Q: Which surface of the target, an ImmA/IrrE family metallo-endopeptidase from the Terrabacteria group, does this nanobody cover?

Target sequence: MFGIVLQPASILEHMFDVEDFACSLGIKVVESSKARFGYFCRDTGTIVVPTGVPARLRRSMIAHELGHAVYGHTVSDAKSERQADEYAARLLITEKEYRRAETMFGQDVDTLAYELNVTPSLIIAWREQFSETRCQ

Starting nanobody: QVQLQESGGGLVQAGGSLRLSCAASGRTDDIFAMAWFRQTPGKEREFVAAILVGSGITLYADSVKGRLTISRGNAKNTVSLQMNVLKPDDTAVYYCAAISPPFGRARYYWGQGTQVTVSS

Modelled complex:
């Protein structure tokens, strides 16, 4: 299965399947009742997420752990977590989707997170990666 | 624009080996992964192996683990697929792929494919 799914133009339909995308690269996604948070196991190429988390958190966790895999992070520090969040934000939110959501619903972080089907931290990461560009 | 040039396919007897190579050119600084897929007639294209360019992590389909090895080639933006202990079931067209941003709508670039035929 290819990692790209054609998305409708509506921001209310978040059809990108991050788990399918991970699988298209040979990365496994599993759930564990013993996990308290998401992590990436380099030795097995596996993303582990806790059972029972809401879909918004689950997709955000998977995208975040893909960021760790892509960058090769071996420690969790402020820089690596920021890089993983920036990767996840770019993966899950296109500029077109973000601009439409801001236009329709305003700039409140929690509102945008709900409408774009991500965690609030990814809205913050989205904004931070573009704040310098907007000032120029 | 990423162009991919594949080489190394051919006919080999079962138990033999081949090495496939793929070189990417063009706007390659955005490539985050390079991969090999294969396709037999009447079936969908199937993932074989990938390497994440930044981290160097390699990933494999279960059906090929231990026999096929993806690695960076000697030249910049080149990957190789070392294929050992080949079986008739490995007969397929092998496609190189490069994957680039935007990641949510990741762009796949494909080579033309190279035929690998494994005879009994």
């Amino acid at each position: 299965m290819f990692g790209i799914v054609l998305q409708p133009a509506s921001i209310l339909e978040h059809m990108f399947d991050v788990e399918d995308f991970a699988c298209s690269l040979g990365i496994k996604v599993v759930e564990s009742s013993k996990a308290r948070f998401g992590y990436f196991c380099r030795d097995t190429g596996t993303i582990v997420v806790p059972t029972g988390v809401p879909a918004r958190l689950r997709r955000s966790m998977i995208a975040h752990e893909l960021g760790h895999a892509v960058y090769g992070h071996t420690v969790s520090d402020a820089k690596s977590e920021r890089q993983a969040d920036e990767y996840a934000a770019r993966l899950l939110i296109t500029e077109k989707e973000y601009r439409r959501a801001e236009t329709m619903f305003g700039q409140d972080v929690d509102t945008l997170a709900y409408e774009l089907n991500v965690t609030p931290s990814l809205i913050i990461a989205w904004r931070e990666q573009f704040s310098e560009t907007r000032c120029q | 624009q990423v162009q991919l040039q594949e080489s190394g396919g051919g006919l080999v007897q079962a138990g033999g080996s081949l090495r496939l190579s793929c070189a990417a050119s063009g706007r390659t600084d955005d490539i985050f992964a390079m991969a090999w897929f294969r396709q037999t007639p009447g079936k969908e294209r199937e993932f074989v192996a990938a390497i994440l360019v930044g981290s160097g992590i390699t990933l494999y389909a279960d059906s090929v683990k231990g026999r096929l090895t993806i690695s960076r080639g000697n030249a910049k933006n080149t990957v190789s697929l070392q294929m050992n202990v080949l079986k008739p079931d490995d007969t397929a067209v092998y496609y190189c792929a490069a994957i680039s941003p935007p990641f949510g709508r990741a762009r796949y670039y494909w080579g033309q494919g190279t035929q690998v035929t494994v005879s009994s």

A: It covers a largely hydrophobic patch formed by target helix residues Phe21, Leu25, Ala69 and Val70, along with nearby Gly26, Ile27 and Phe40. Charged target residues Lys28, Arg42 and Glu97 also meet the binder. All three CDR loops and part of the framework take part, and numbering is sequential along each chain, with no antibody scheme. The structures and effects on binding are computed, so they are plausible estimates rather than measurements.

Q: What happens when the starting binder receives Ser55Met+Ala106Val?

A: The pair brings a large predicted loss and is dropped. In the starting design, Ser55 in CDR2 hydrogen-bonds to the backbone of target Ala69 and Val70, while Ala106 in CDR3 rests against target Phe21. Methionine lacks serine's hydroxyl, and both replacements need more room. However, the variant cannot be placed reliably on the target, so its contacts are unknown and neither substitution can be singled out.

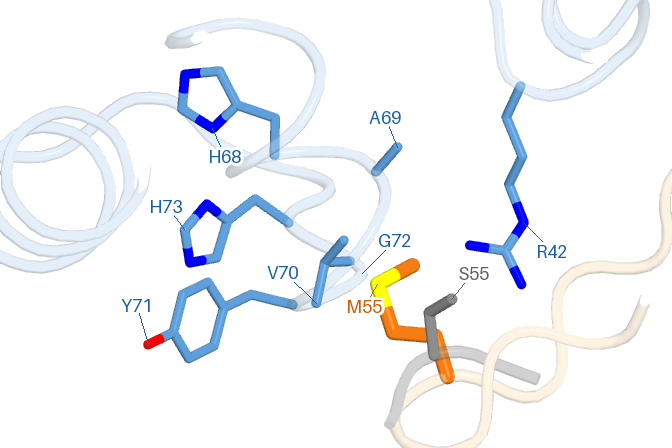
Ser55Met near target Ala69, Val70 and Tyr71, with the variant laid onto the earlier design's pose, the old side chain gray, the new one orange and target residues blue. Each close-up shows one of several predicted models, with close polar atoms joined by dashes; the text follows the consensus of the predictions, so the two can differ.

Q: What about Gly104Leu+Arg105Trp, in CDR3?

A: This is predicted to be strongly deleterious, and the starting sequence remains the working design. Binder Gly104 only grazes target Arg90 and Leu91, and binder Arg105 forms a salt bridge with target Glu97. Two bulky, uncharged side chains could crowd the loop or alter its shape, but without a trustworthy pose that is conjecture.

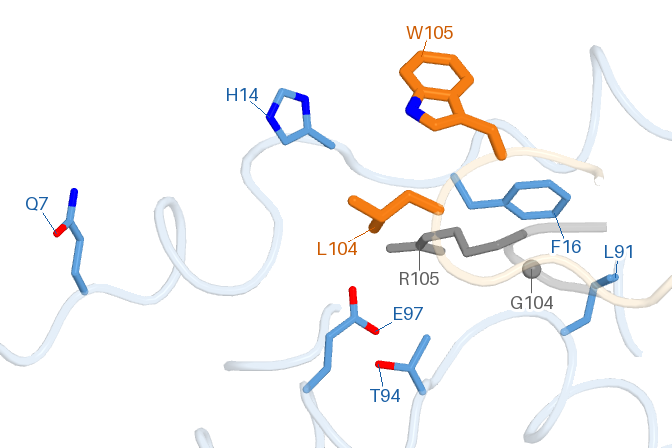
Gly104Leu and Arg105Trp, shown with target Phe16, Leu91, Thr94 and Glu97.

Q: How does Leu52Met+Arg105Lys fare?

A: A large loss is predicted, so neither is kept. Leu52 in CDR2 sits against target Ala69, and methionine preserves its hydrophobic character, just as lysine preserves the charge with which binder Arg105 meets target Glu97. Even so, the variant's placement is uncertain, leaving no contacts to explain the result.

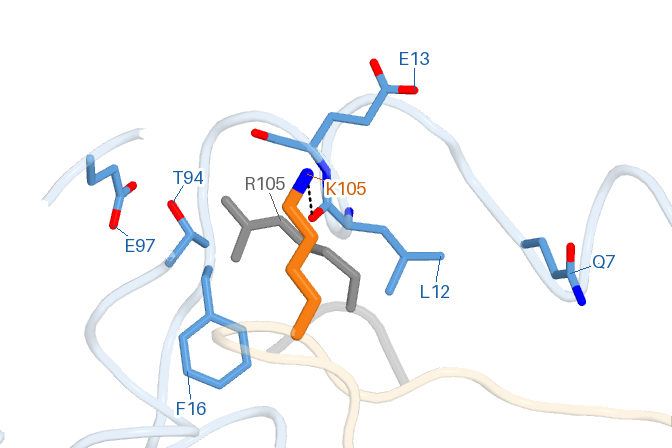
Arg105Lys, shown with target Glu13, Phe16, Thr94 and Glu97.

Q: And Leu52Phe+Pro101Val?

A: The result is a predicted gain, and both enter the working design. Where binder Leu52 lay against target Ala69 alone, the phenylalanine ring also reaches target Ile27 and Val70. In CDR3, Pro101 only brushed target Arg90, whereas valine settles against both Arg90 and Leu91. Elsewhere, binder Ile99 now meets target Phe21, and binder Gly104 forms a backbone hydrogen bond with target Arg90. Fuller nonpolar packing probably helps, though the two contributions cannot be separated.

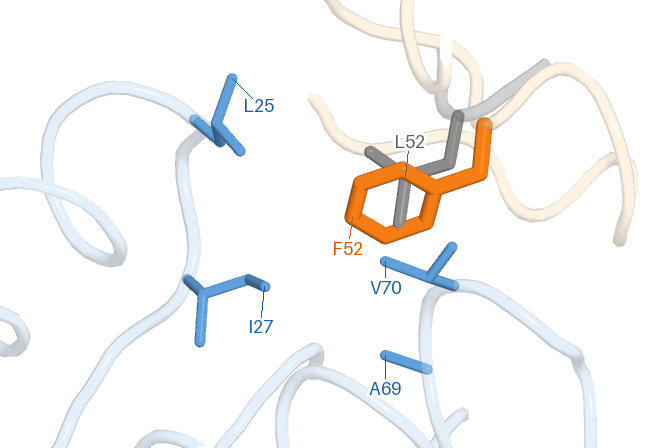
Leu52Phe among target Leu25, Ile27, Ala69 and Val70.

Q: What comes of Gly104Gln+Tyr108His?

A: It is predicted to be deleterious and is set aside. Binder position 104 loses its backbone hydrogen bond with target Arg90, and the glutamine makes only glancing contact with target Thr94. At binder position 108, also in CDR3, histidine keeps tyrosine's contact with target Phe21 and its hydrogen bond to target Ser24, while adding some packing against Ser24. The lost bond is the most visible difference, but the change of ring could also matter.

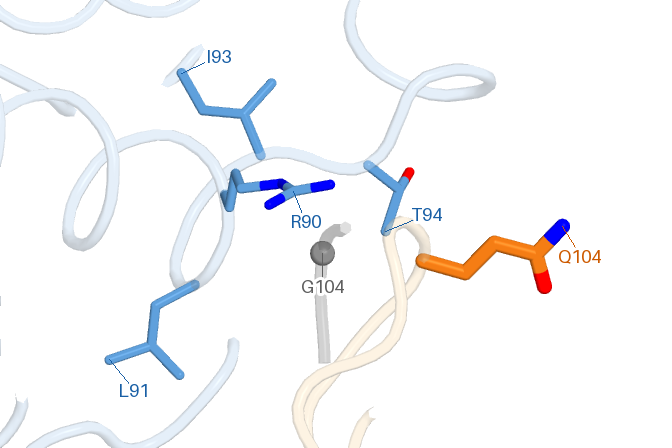
Gly104Gln, shown with target Arg90, Leu91, Ile93 and Thr94.

Q: Does Pro102Thr+Gly104Glu change anything?

A: It gives a large predicted gain, and both are carried forward. Threonine in CDR3 skims target Arg90, as proline did. Like glutamine before it, binder Glu104 gives up the backbone bond with target Arg90 and just grazes Thr94, so that bond is evidently dispensable. Binder Phe103 gains a backbone hydrogen bond with target Glu95, while framework Asp62 loses its salt bridge with target Lys28.

The new side chains' own contacts do not explain the gain. Replacing a proline and a glycine changes the shapes a backbone prefers, so the pair may let CDR3 sit differently.

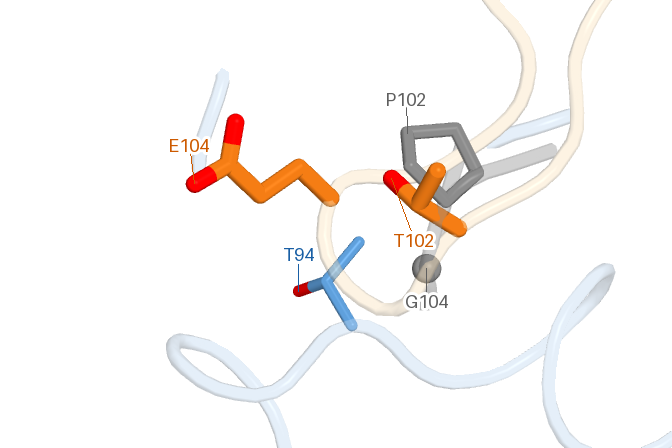
Pro102Thr and Gly104Glu, shown with target Thr94, with the old binder laid onto the new pose.

Q: What does Arg105Lys do on its own?

A: The prediction is a large loss, so arginine stays. In this working design, binder Arg105 lies against target Phe16 and Thr94, hydrogen-bonds to the backbone of target Leu91 and Leu92, and pairs with target Glu97. Lysine retains only a faint contact with Thr94, and binder Ala106 loses its contact with target Phe21. Arginine's flat guanidinium group can donate hydrogen bonds in several directions, which may explain why a positive charge alone does not replace it in this setting.

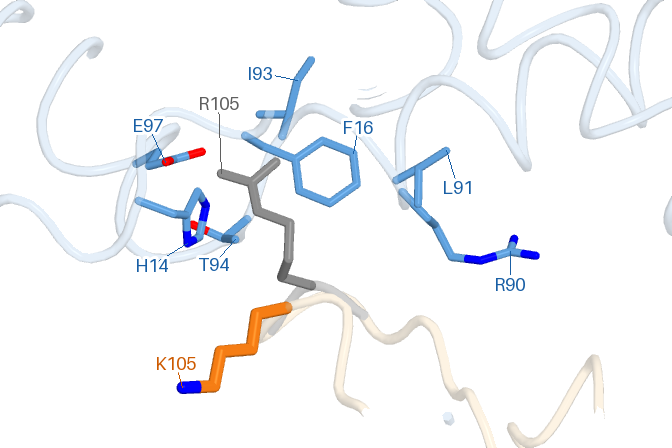
Arg105Lys, shown with target Phe16, Leu91, Thr94 and Glu97.

Q: What about Gly54Ile, in CDR2?

A: It is predicted to be beneficial and joins the working design. Glycine hardly reached target Val70, while isoleucine lays a hydrophobic side chain against target Tyr71. Binder Ser55 also gains contact with Tyr71 and another hydrogen bond to the backbone of target Val70, and binder Phe32 reaches target Tyr87. The added side chain appears to use vacant aromatic surface and help seat its neighbors.

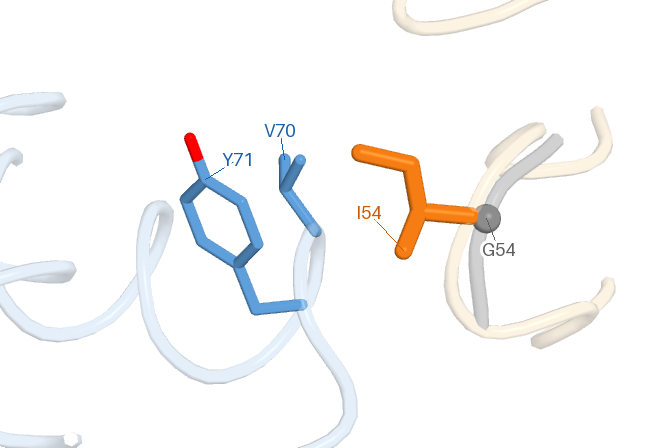
Gly54Ile beside target Val70 and Tyr71.

Q: How does Leu59Glu+Val101Ala turn out?

A: This round ends in a large predicted loss, and the working design is unchanged. Glutamate at CDR2 position 59 still lies against target Gly26 and Ile27, but it brings a charge to a spot that leucine covered with hydrocarbon. Binder Val101 was packed against target Tyr87, Arg90 and Leu91, and the shorter alanine only brushes the last two. Either substitution could be costly, and a new contact between binder Phe52 and target Leu25 does not compensate.

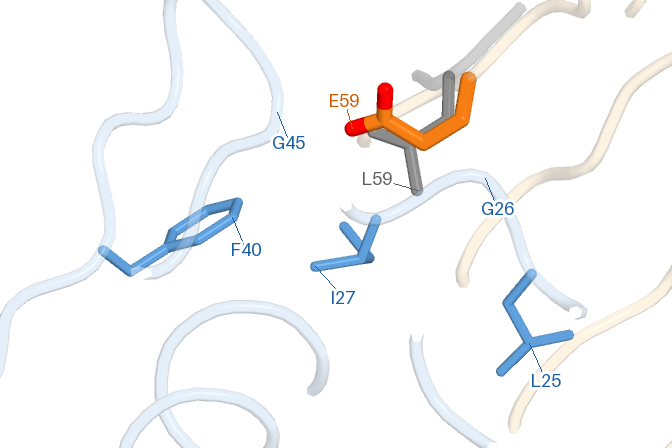
Leu59Glu, shown with target Leu25, Gly26, Ile27 and Phe40.

Q: And Ser55Val?

A: Valine is predicted to be strongly deleterious, so serine is retained. Binder Ser55 hydrogen-bonds to the backbone of target Ala69 and Val70 and touches Tyr71. Valine contacts target Tyr71 and Gly72 but makes none of those bonds, not even the one between backbones. The position seems to need a small polar side chain, which also fits the earlier round containing Ser55Met.

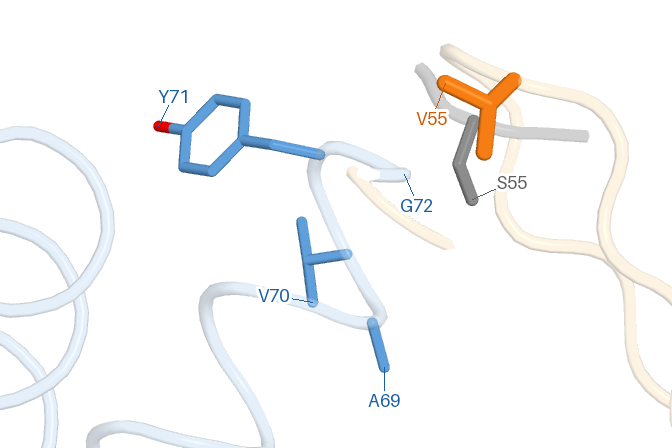
Ser55Val, shown with target Ala69, Val70, Tyr71 and Gly72.

Q: What is the effect of Ile57Leu, also in CDR2?

A: It is predicted to be neutral and is not adopted. Isoleucine rests on target Arg42 and Ala69, while leucine keeps Arg42 and trades Ala69 for Phe40. Binder Phe52 picks up target Leu25 and Leu66, and binder Phe32 loses target Tyr87. These exchanges appear to balance, suggesting that either hydrophobic shape fits.

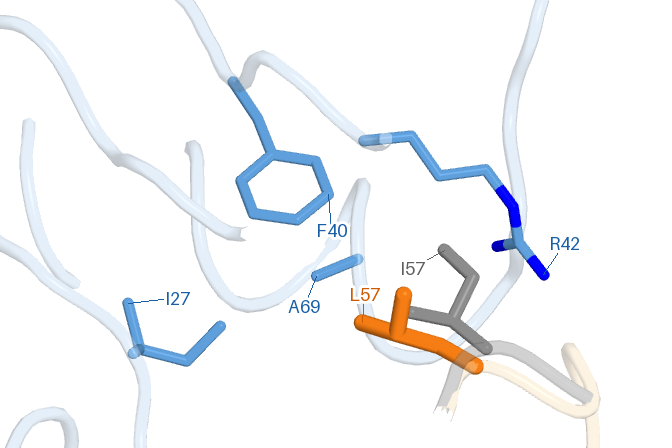
Ile57Leu, shown with target Ile27, Phe40, Arg42 and Ala69.

Q: And Ile57Glu at the same position?

A: That produces a large predicted loss, and isoleucine stays. Glutamate forms a salt bridge with target Arg42 but gives up the contact with target Ala69, and binder Leu59 comes away from target Gly26. Since leucine also loses Ala69 and is tolerated, the likelier problem is placing a charge on a partly nonpolar surface. A salt bridge need not repay the cost of stripping water from a carboxylate.

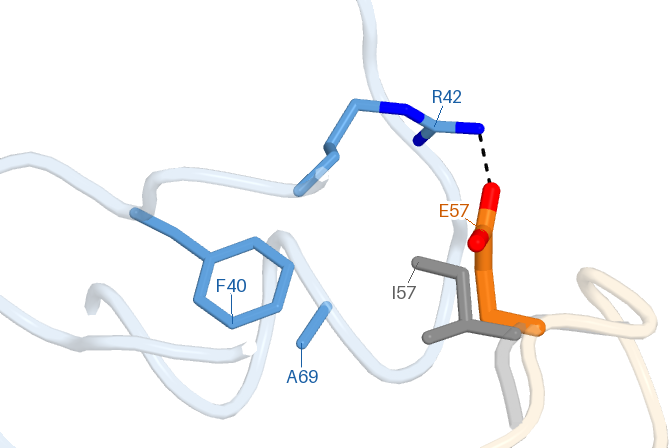
Ile57Glu, shown with target Phe40, Arg42 and Ala69.

Q: What does Phe32Met do in CDR1?

A: Essentially no change is predicted, and the working design keeps phenylalanine. Its ring touches target Phe21, Leu25, Val70 and Tyr87. Methionine holds on to the two aromatic partners, while binder Phe52 gains target Leu66. A long, flexible hydrophobic side chain apparently covers enough of this patch.

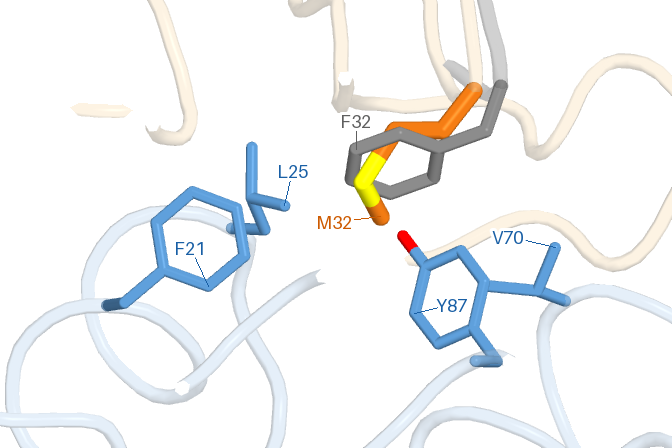
Phe32Met among target Phe21, Leu25, Val70 and Tyr87.

Q: What about Arg105Gln?

A: The substitution is predicted to be neutral, so it is not carried forward. Binder Arg105 now lies against target Thr94 and pairs with Glu97, whereas glutamine only grazes Thr94. The salt bridge therefore seems unnecessary here. The contacts do not explain why glutamine is tolerated when lysine was not, although lysine was tried before Gly54Ile, when arginine had more partners to lose.

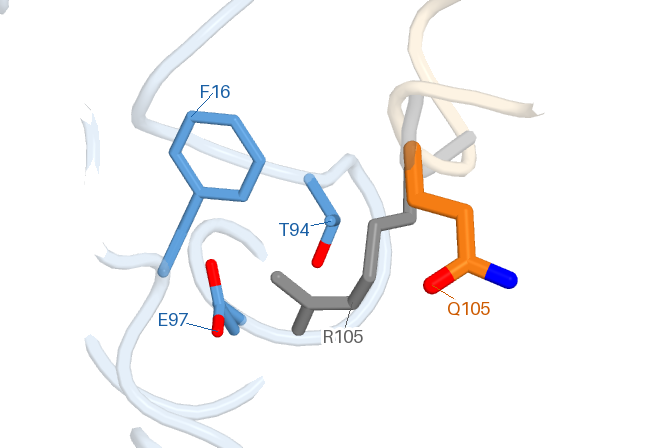
Arg105Gln, shown with target Phe16, Thr94 and Glu97.

Q: How does Phe32Ile+Phe103Ile fare?

A: It comes out as a predicted loss, and both phenylalanines remain. Binder Ile32 keeps target Val70 and Tyr87 but loses Phe21 and Leu25. In CDR3, Phe103 nestles against target Arg90, Trp126, Gln129, Phe130 and Thr133, and isoleucine loses all this packing, retaining just the backbone bond with target Glu95. Binder Ser55 also loses a hydrogen bond to target Val70, while binder Phe52 gains target Leu25. The lost packing at position 103 is a plausible cause, but this round does not isolate it.

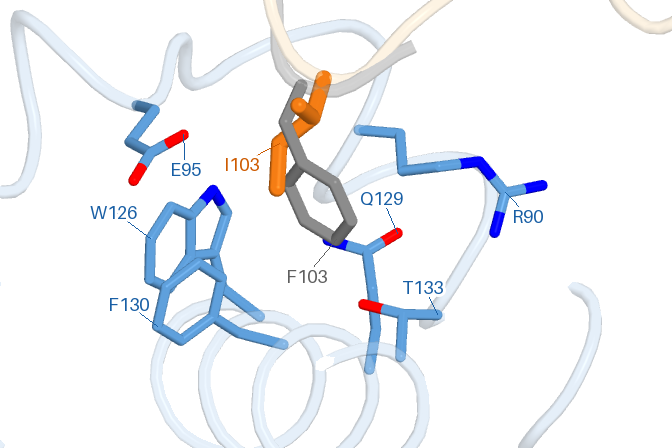
Phe103Ile, shown with target Arg90, Glu95, Trp126, Gln129, Phe130 and Thr133.

Q: Which design is best overall?

A: The one carrying Leu52Phe+Gly54Ile+Pro101Val+Pro102Thr+Gly104Glu. It shows a large predicted gain over the start, and its interface is modelled with confidence.

Final nanobody: QVQLQESGGGLVQAGGSLRLSCAASGRTDDIFAMAWFRQTPGKEREFVAAIFVISGITLYADSVKGRLTISRGNAKNTVSLQMNVLKPDDTAVYYCAAISVTFERARYYWGQGTQVTVSS

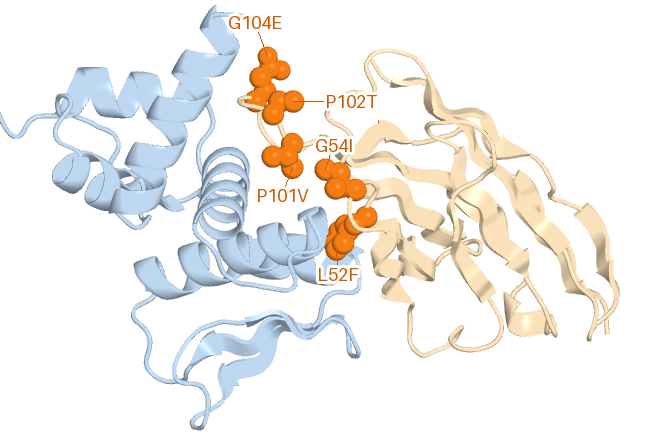
The whole final complex, with the target pale blue, the binder pale orange and side chains that differ from the start as orange spheres.

Q: So what does this target want from a binder?

A: The predictions favor broad hydrophobic coverage. That means phenylalanine or methionine at binder position 32 against target Phe21 and Tyr87, isoleucine at 54 against target Tyr71, and isoleucine or leucine at 57 beside target Arg42. Binder Phe52, Leu59, Val101 and Phe103 extend the coverage, the last reaching target Trp126 and Phe130, though the evidence for each comes from paired substitutions.

Among polar residues, they favor serine at binder position 55, bonded to the target backbone at Ala69 and Val70, and Thr102 together with Glu104 in CDR3. Binder position 105 accepts arginine or, in the final setting, glutamine.

They disfavor hydrophobic replacements for binder Ser55, lysine at 105, and glutamate at 57 even with its salt bridge. Less certainly, they also argue against a charge at binder position 59 and smaller side chains at 101 and 103.